A binder at this site has to fit a surface where much of the available chemistry is backbone. The target, a DUF4325 domain-containing protein from Burkholderiales, presents a glycine-rich loop beside a mixture of aliphatic, aromatic and charged side chains. The problem is to cover the nonpolar parts without leaving buried polar groups short of hydrogen-bond partners.

The target sequence is: MISIARDFSLSPAARYRKEGPNSGQRFREELLYPPLAAGQKVIVNLDGAVGYGSSFLEEAFGGLIRSGLTLDELESRLTIESKLATYKNRVWRYIRSAAALARPRG

The starting design is an 80-residue minibinder: SFGFLDDLKEFSYEEKQEFIKWSIDNIKGPVKEYRKNGRNKEMRKLLVSIIETILENVDGLTKKDIKELEKQLKLAKEKQ

Folding the sequences together gives this model.
């Protein structure tokens, strides 16, 4: 299990590395993508961190699709835990939206 | 600026209330950790800024939410 608050930052923020040290790009590249690309099941917990929002989450999770993982792979390997159902649902919306843009025709 | 402000524009009333409760719960841990490890000036600034941003920009805060946020703001501003 990856806890963003404990394993990455209490204050994840911004989309790209160039905007700050605790970006969605860095979280994806360093913690999230490697185990998923290796075929491991990954649980990500969103609770306990402060100040982050959709830009962080969209880059971290929608960025998995843009990095080459498929929706089917993520649906089988990735689980999102959050007491805030709104962000759990938005994470999956970002993943599915990125997948739709990457493959407009099957 | 904080990306959650843009998110709040899309939230329903019920989603905003869940976000407020979740945010207050999330703030307590870092405030406690900052007080324990008083060296992290950047975390102190971030916590103060987040709490002030919520108090200034989020509508629908209850009196209880405001009291808790003000308590956390005071704790985040104090040196330990």
């Amino acid at each position: 299990m990856i806890s963003i608050a404990r394993d990455f930052s209490l204050s994840p923020a911004a989309r790209y590395r160039k905007e700050g040290p605790n970006s969605g790009q860095r979280f994806r590249e360093e913690l999230l993508y490697p185990p998923l690309a290796a075929g491991q099941k990954v649980i990500v917990n969103l609770d306990g961190a402060v100040g982050y929002g959709s830009s962080f989450l969209e880059e971290a999770f929608g960025g998995l699709i843009r990095s080459g993982l498929t929706l089917d792979e993520l649906e089988s390997r990735l689980t999102i835990e959050s007491k805030l159902a709104t962000y759990k649902n938005r994470v999956w919306r970002y993943i599915r939206s990125a997948a739709a843009l990457a493959r407009p025709r099957g | 600026s904080f990306g959650f402000l843009d998110d709040l524009k899309e939230f329903s009333y019920e989603e905003k209330q869940e976000f407020i409760k979740w945010s207050i719960d999330n703030i307590k841990g870092p405030v406690k950790e900052y007080r324990k490890n008083g060296r992290n000036k950047e975390m102190r600034k971030l916590l103060v800024s987040i709490i002030e941003t919520i108090l200034e920009n989020v509508d629908g805060l209850t009196k209880k939410d405001i009291k808790e946020l003000e308590k956390q703001l005071k704790l985040a501003k104090e040196k330990q």

Each effect reflects a model's rating of a predicted interface, so structures and outcomes alike are computed, not measured. All edits are in the binder, and each mutant is made from the running best and compared with it.

The first mutant changes W to Y at position 22 and I to V at position 27, and its predicted affinity is lower. In the binder's second helix, W22 lies against target L46, D47, Y52, K83, L84 and Y87 and hydrogen-bonds to D47. Tyrosine bonds to the target's L46 backbone instead and no longer reaches Y52 or K83. The smaller ring probably fits less well, although V27 also loses a marginal contact with target V50.

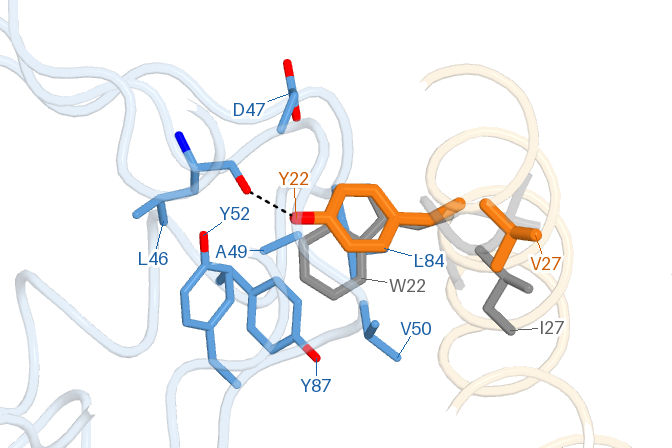
W to Y at position 22 and I to V at position 27 near target D47, V50 and Y52, with old side chains gray, new ones orange and target residues blue. Only one of the repeated predictions is pictured each time, with dashes for its possible hydrogen bonds; the text follows the consensus of the predictions, so the two can differ.

Changing F to M at position 11 and W to I at position 22 also lowers predicted affinity. The binder's loop residue F11 covers target T86, Y87 and R90, whereas methionine finds no lasting partner. I22 retains only target K83 and L84, and the binder shifts. Either lost aromatic ring could be responsible.

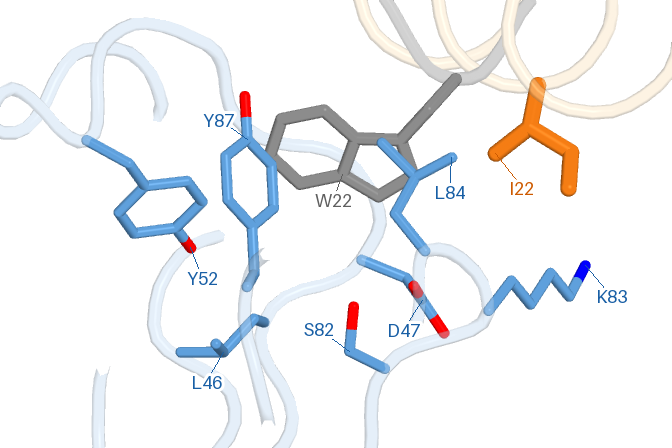
W to I at position 22, near target Y52, K83 and L84.

With N to S at position 26 and I to A at position 50, predicted affinity is higher. Both smaller residues keep their predecessors' contacts: S26 bonds to the backbone of target G48 and A49, and A50, in the third helix, meets target V50. Binder F2 and F4 now also reach V50, although the salt bridge from binder E10 to target R90 is lost. Less bulk may let the binder settle against the loop. Both edits are carried forward.

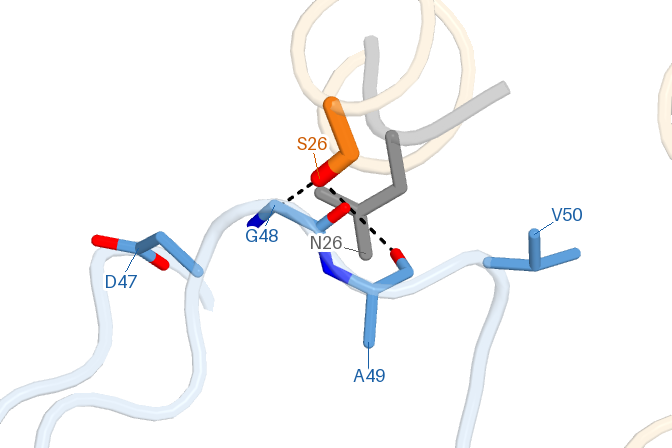
N to S at position 26, beside target G48 and A49.

The single edit E to Y at position 15 makes predicted affinity much lower. Binder E15, in the second helix, only grazes target T86, yet the mutant cannot be placed reliably on the target. So faint a contact does not explain the loss.

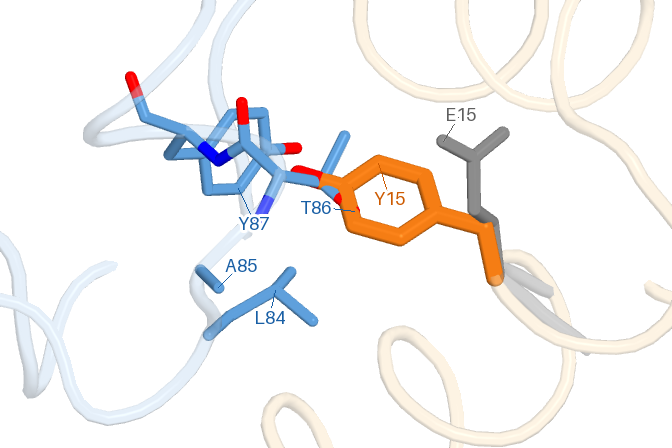
E to Y at position 15, overlaid on the earlier pose near target T86 and Y87.

The next mutant combines E to R at position 18, L to V at position 47 and A to K at position 50, and has lower predicted affinity. The first two positions have only glancing contacts to lose. K50 stays against target V50 and adds a bond to the A49 backbone, but binder F2 and S23 lose their contacts with V50. The long lysine may disturb that fit.

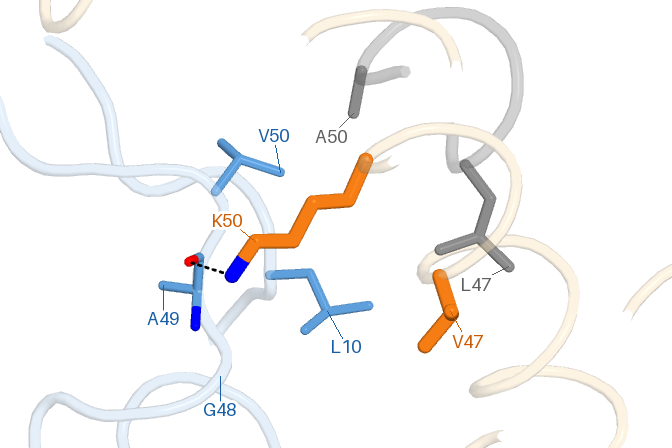
A to K at position 50 and L to V at position 47, near target L10, A49 and V50.

For F to Y at position 2, W to F at position 22 and A to V at position 50, predicted affinity is much lower. Binder Y2 leaves target S11 and V50, while the new valine preserves alanine's contact. F22 keeps only target L84 and Y87 and, lacking the indole NH, cannot bond to D47. The losses at positions 2 and 22 may both contribute.

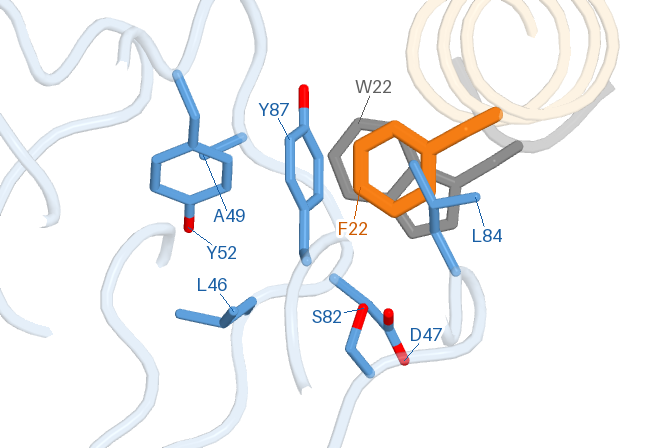
W to F at position 22, near target D47, L84 and Y87.

On its own, F to L at position 19 lowers predicted affinity. Leucine in this second-helix position still touches target L84 and Y87, while binder W22 trades target K83 for L46. A broad aromatic face plausibly suits this patch better than a branched chain.

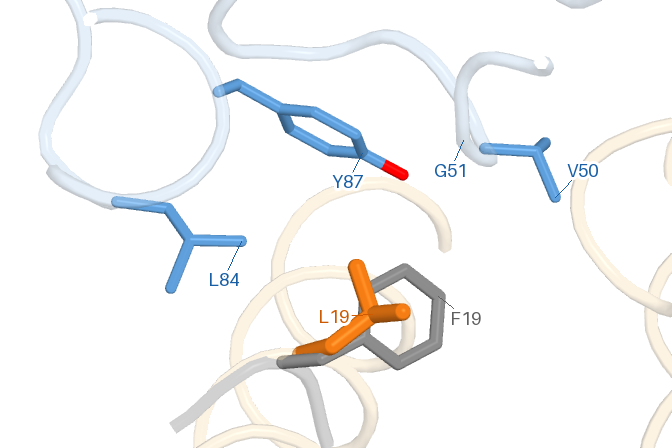
F to L at position 19, facing target L84 and Y87.

Changing F to S at position 4 gives a much lower predicted affinity. From the first helix, F4 lies across target V50, G51 and Y52, where glycine leaves the backbone open to a flat ring. Serine makes no stable contact, and binder F2, D7 and S23 lose contacts too, suggesting that the ring helps seat the wider interface.

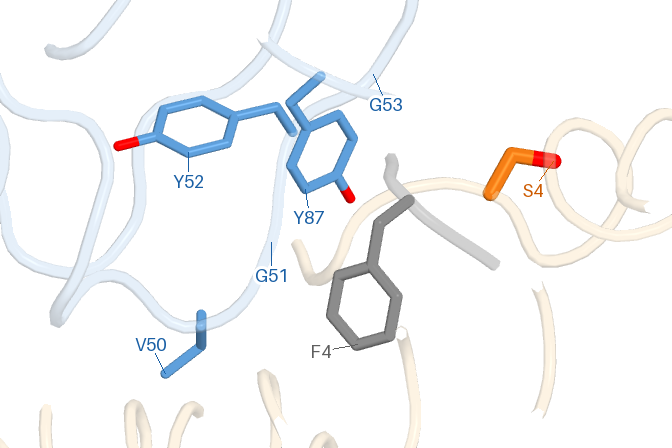
F to S at position 4, beside target V50, G51 and Y52.

A mutant with D to E at position 7, F to D at position 19 and L to V at position 46 is also much lower in predicted affinity. In the running best, D7 bonds to the target's S54 backbone and pairs with R90, and binder L46 touches target L10. No dependable arrangement emerges for the mutant. A carboxylate against target L84 and Y87 is a likely cost, but it is not isolated here.

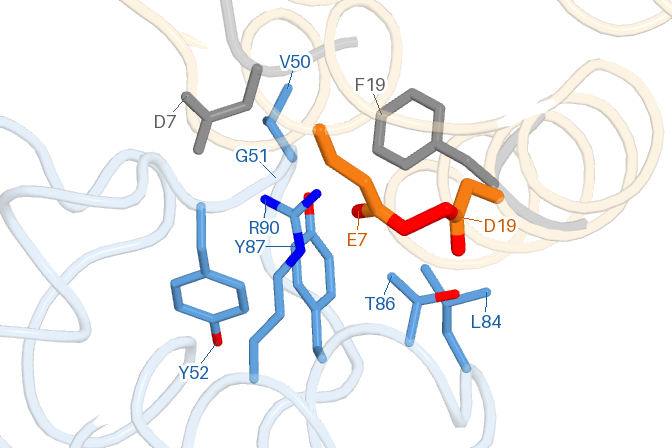
D to E at position 7 and F to D at position 19, overlaid on the earlier pose near target L84, Y87 and R90.

Together, W to Y at position 22, S to N at position 26 and P to N at position 30 lower predicted affinity. N26 keeps serine's backbone bonds, and N30 adds one to target G48. Tyrosine again gives up the bond to target D47 and the contact with Y52, which may outweigh that addition.

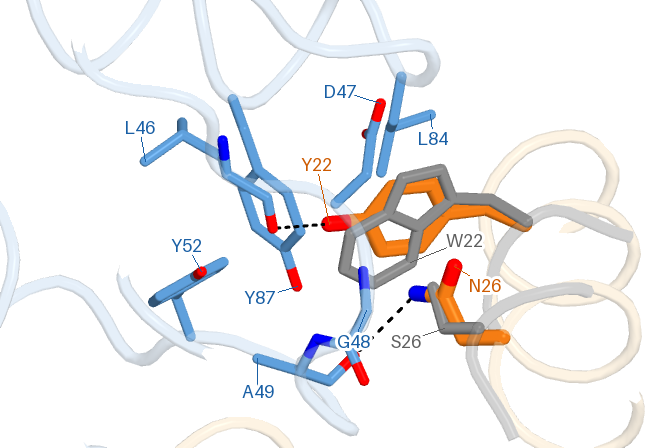
W to Y at position 22 and S to N at position 26, near target D47, G48 and Y52.

After G to I at position 3, D to E at position 7 and E to W at position 10, predicted affinity is much lower. Binder I3 has no persistent contact, and W10 merely brushes target R90. E7 still bonds to target S54 but loses its backbone, along with G53 and the R90 salt bridge. Glutamate may be too long here, and replacing glycine may also constrain the binder's loop.

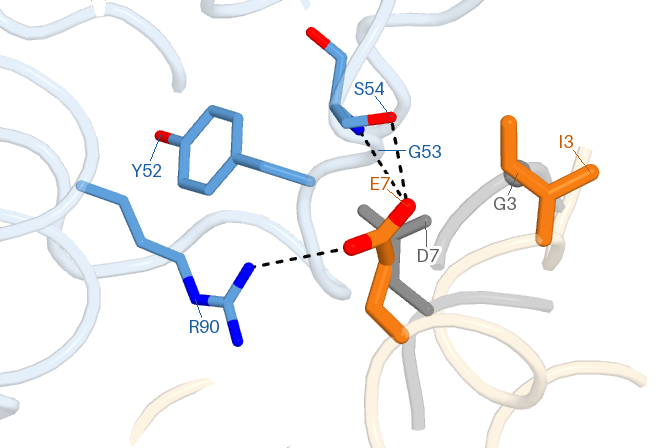
D to E at position 7 and G to I at position 3, near target G53, S54 and R90.

The edit W to V at position 22, made alone, leaves predicted affinity much lower. The mutant has no trustworthy placement on the target. Valine can neither donate a side-chain hydrogen bond to target D47 nor match the indole's reach from Y52 to L84, supporting the view that tryptophan anchors the interface.

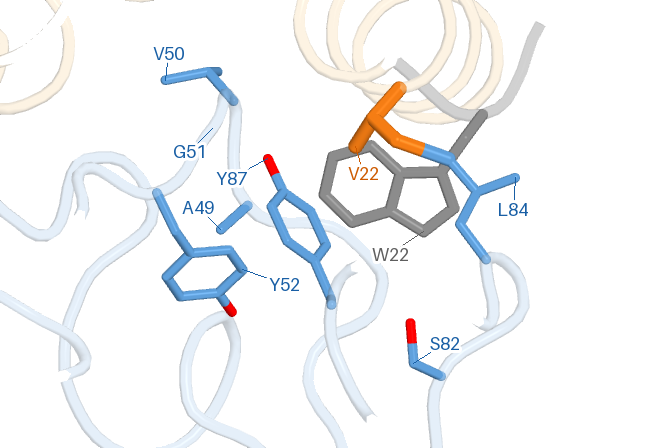
W to V at position 22, near target Y52, L84 and Y87.

Combining S to N at position 26, I to F at position 54 and D to E at position 59 leaves predicted affinity essentially unchanged. Binder positions 54 and 59 do not engage the target, and N26 bonds to the same G48 and A49 backbone as serine. Position 26 appears to accept either residue. The running best keeps S26.

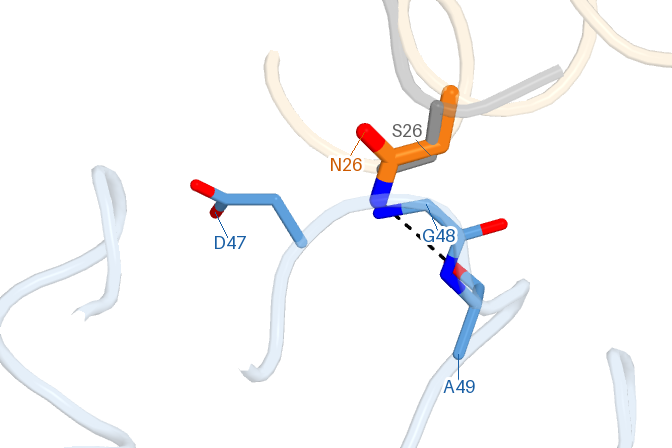
S to N at position 26, beside target D47, G48 and A49.

With F to G at position 11 and S to A at position 23, predicted affinity is lower. Glycine uncovers target T86 and R90, and alanine lacks the hydroxyl that bonds to the target's V50 backbone. The binder moves, and its G3 and F4 form backbone bonds with target G51, which apparently do not compensate.

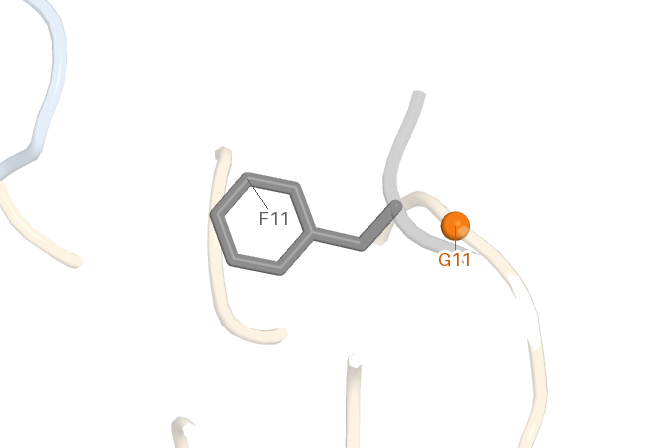
F to G at position 11, with the old binder overlaid on the new pose.

The mutant carrying D to K at position 7, E to H at position 18 and L to I at position 46 shows much lower predicted affinity. Its placement is too uncertain to assign contacts. Lysine puts a positive charge where aspartate pairs with target R90, so repulsion is plausible, though the other edits may contribute.

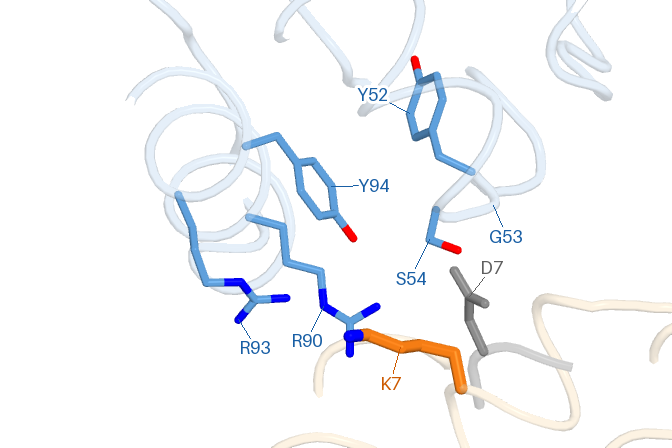
D to K at position 7, overlaid on the earlier pose near target S54 and R90.

Changing F to S at position 19 lowers predicted affinity. Serine keeps target Y87 but loses L84, and binder W22 loses its bond to target D47, even as binder D7 gains contacts with target S55. A large residue at position 19 may therefore also help to position W22.

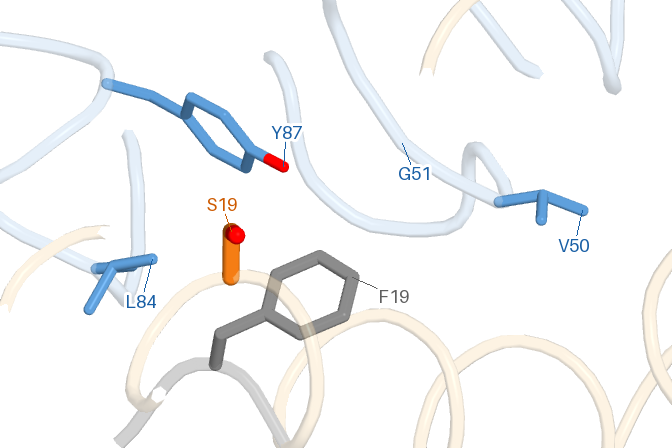
F to S at position 19, facing target L84 and Y87.

Changing F to W at position 19 gives a higher predicted affinity. Tryptophan preserves the contacts with target L84 and Y87 and adds a hydrogen bond to Y87, while binder L46 gains target S11. Set beside leucine and serine, this suggests that the patch favors a large ring with a polar group. W19 joins the running best.

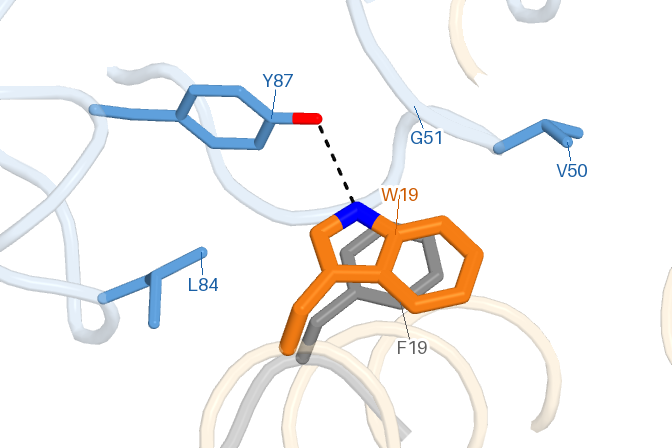
F to W at position 19, facing target L84 and Y87.

For D to N at position 7, predicted affinity is about the same. Asparagine stays against target G53 and S54 and exchanges the bonds to S54 for one to the Y52 backbone. Size and hydrogen bonding may matter more here than negative charge. The edit is not kept.

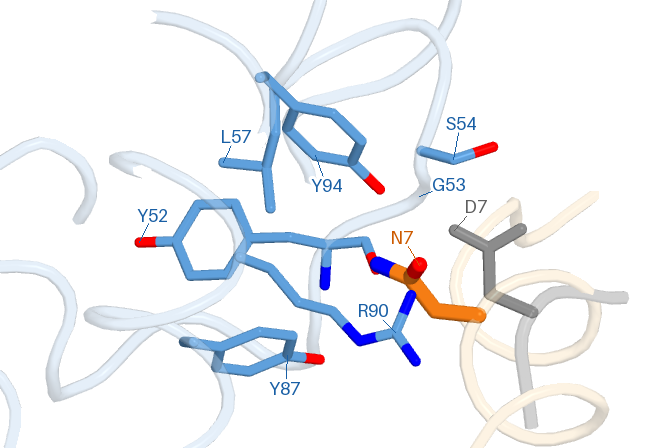
D to N at position 7, near target Y52, G53 and S54.

A mutant with K to L at position 16, Q to K at position 17 and P to N at position 30 has higher predicted affinity. All lie in the second helix, but positions 16 and 17 make no lasting target contact. N30 stays against target L10 and adds a bond to the G48 backbone, while binder S26 gains one to target A49. These bonds may help, as may removing a helical proline, but no mutant isolates N30. All three edits are kept.

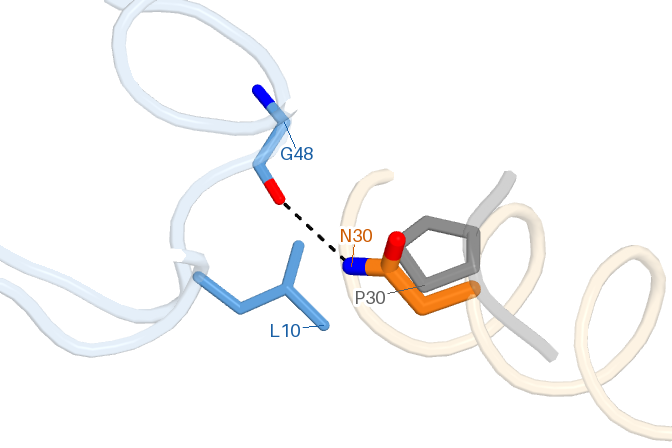
P to N at position 30, beside target L10 and G48.

This mutant is the overall best, differing from the start by L16, K17, W19, S26, N30 and A50. Its interface is modelled with confidence, and its predicted affinity is much higher than that of the starting design.

Its sequence is: SFGFLDDLKEFSYEELKEWIKWSIDSIKGNVKEYRKNGRNKEMRKLLVSAIETILENVDGLTKKDIKELEKQLKLAKEKQ

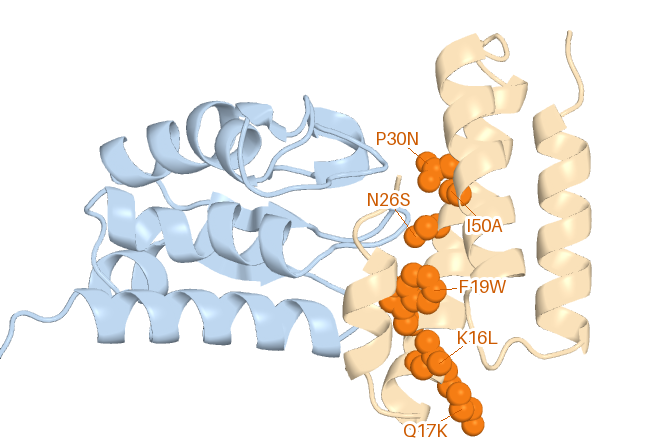
The final complex, with the target pale blue, the binder pale orange and side chains that differ from the start as orange spheres.

The predictions favor a binder built around aromatic residues: tryptophan at position 22 to span target Y52, L84 and Y87 and bond to D47, tryptophan at position 19 to cover and bond to Y87, and phenylalanine at position 4 over target V50 to Y52. Combined edits suggest, less firmly, that binder F2 and F11 are worth keeping too.

Around these rings, the favored designs offer the target's backbone short polar side chains: aspartate or asparagine at position 7, serine at 23, serine or asparagine at 26 and asparagine at 30. Alanine suffices at position 50. The clearest things to avoid are smaller side chains at binder positions 4, 19 and 22, and tyrosine at 15. Longer or positively charged residues at position 7 are also suspect, although they appear only alongside other edits.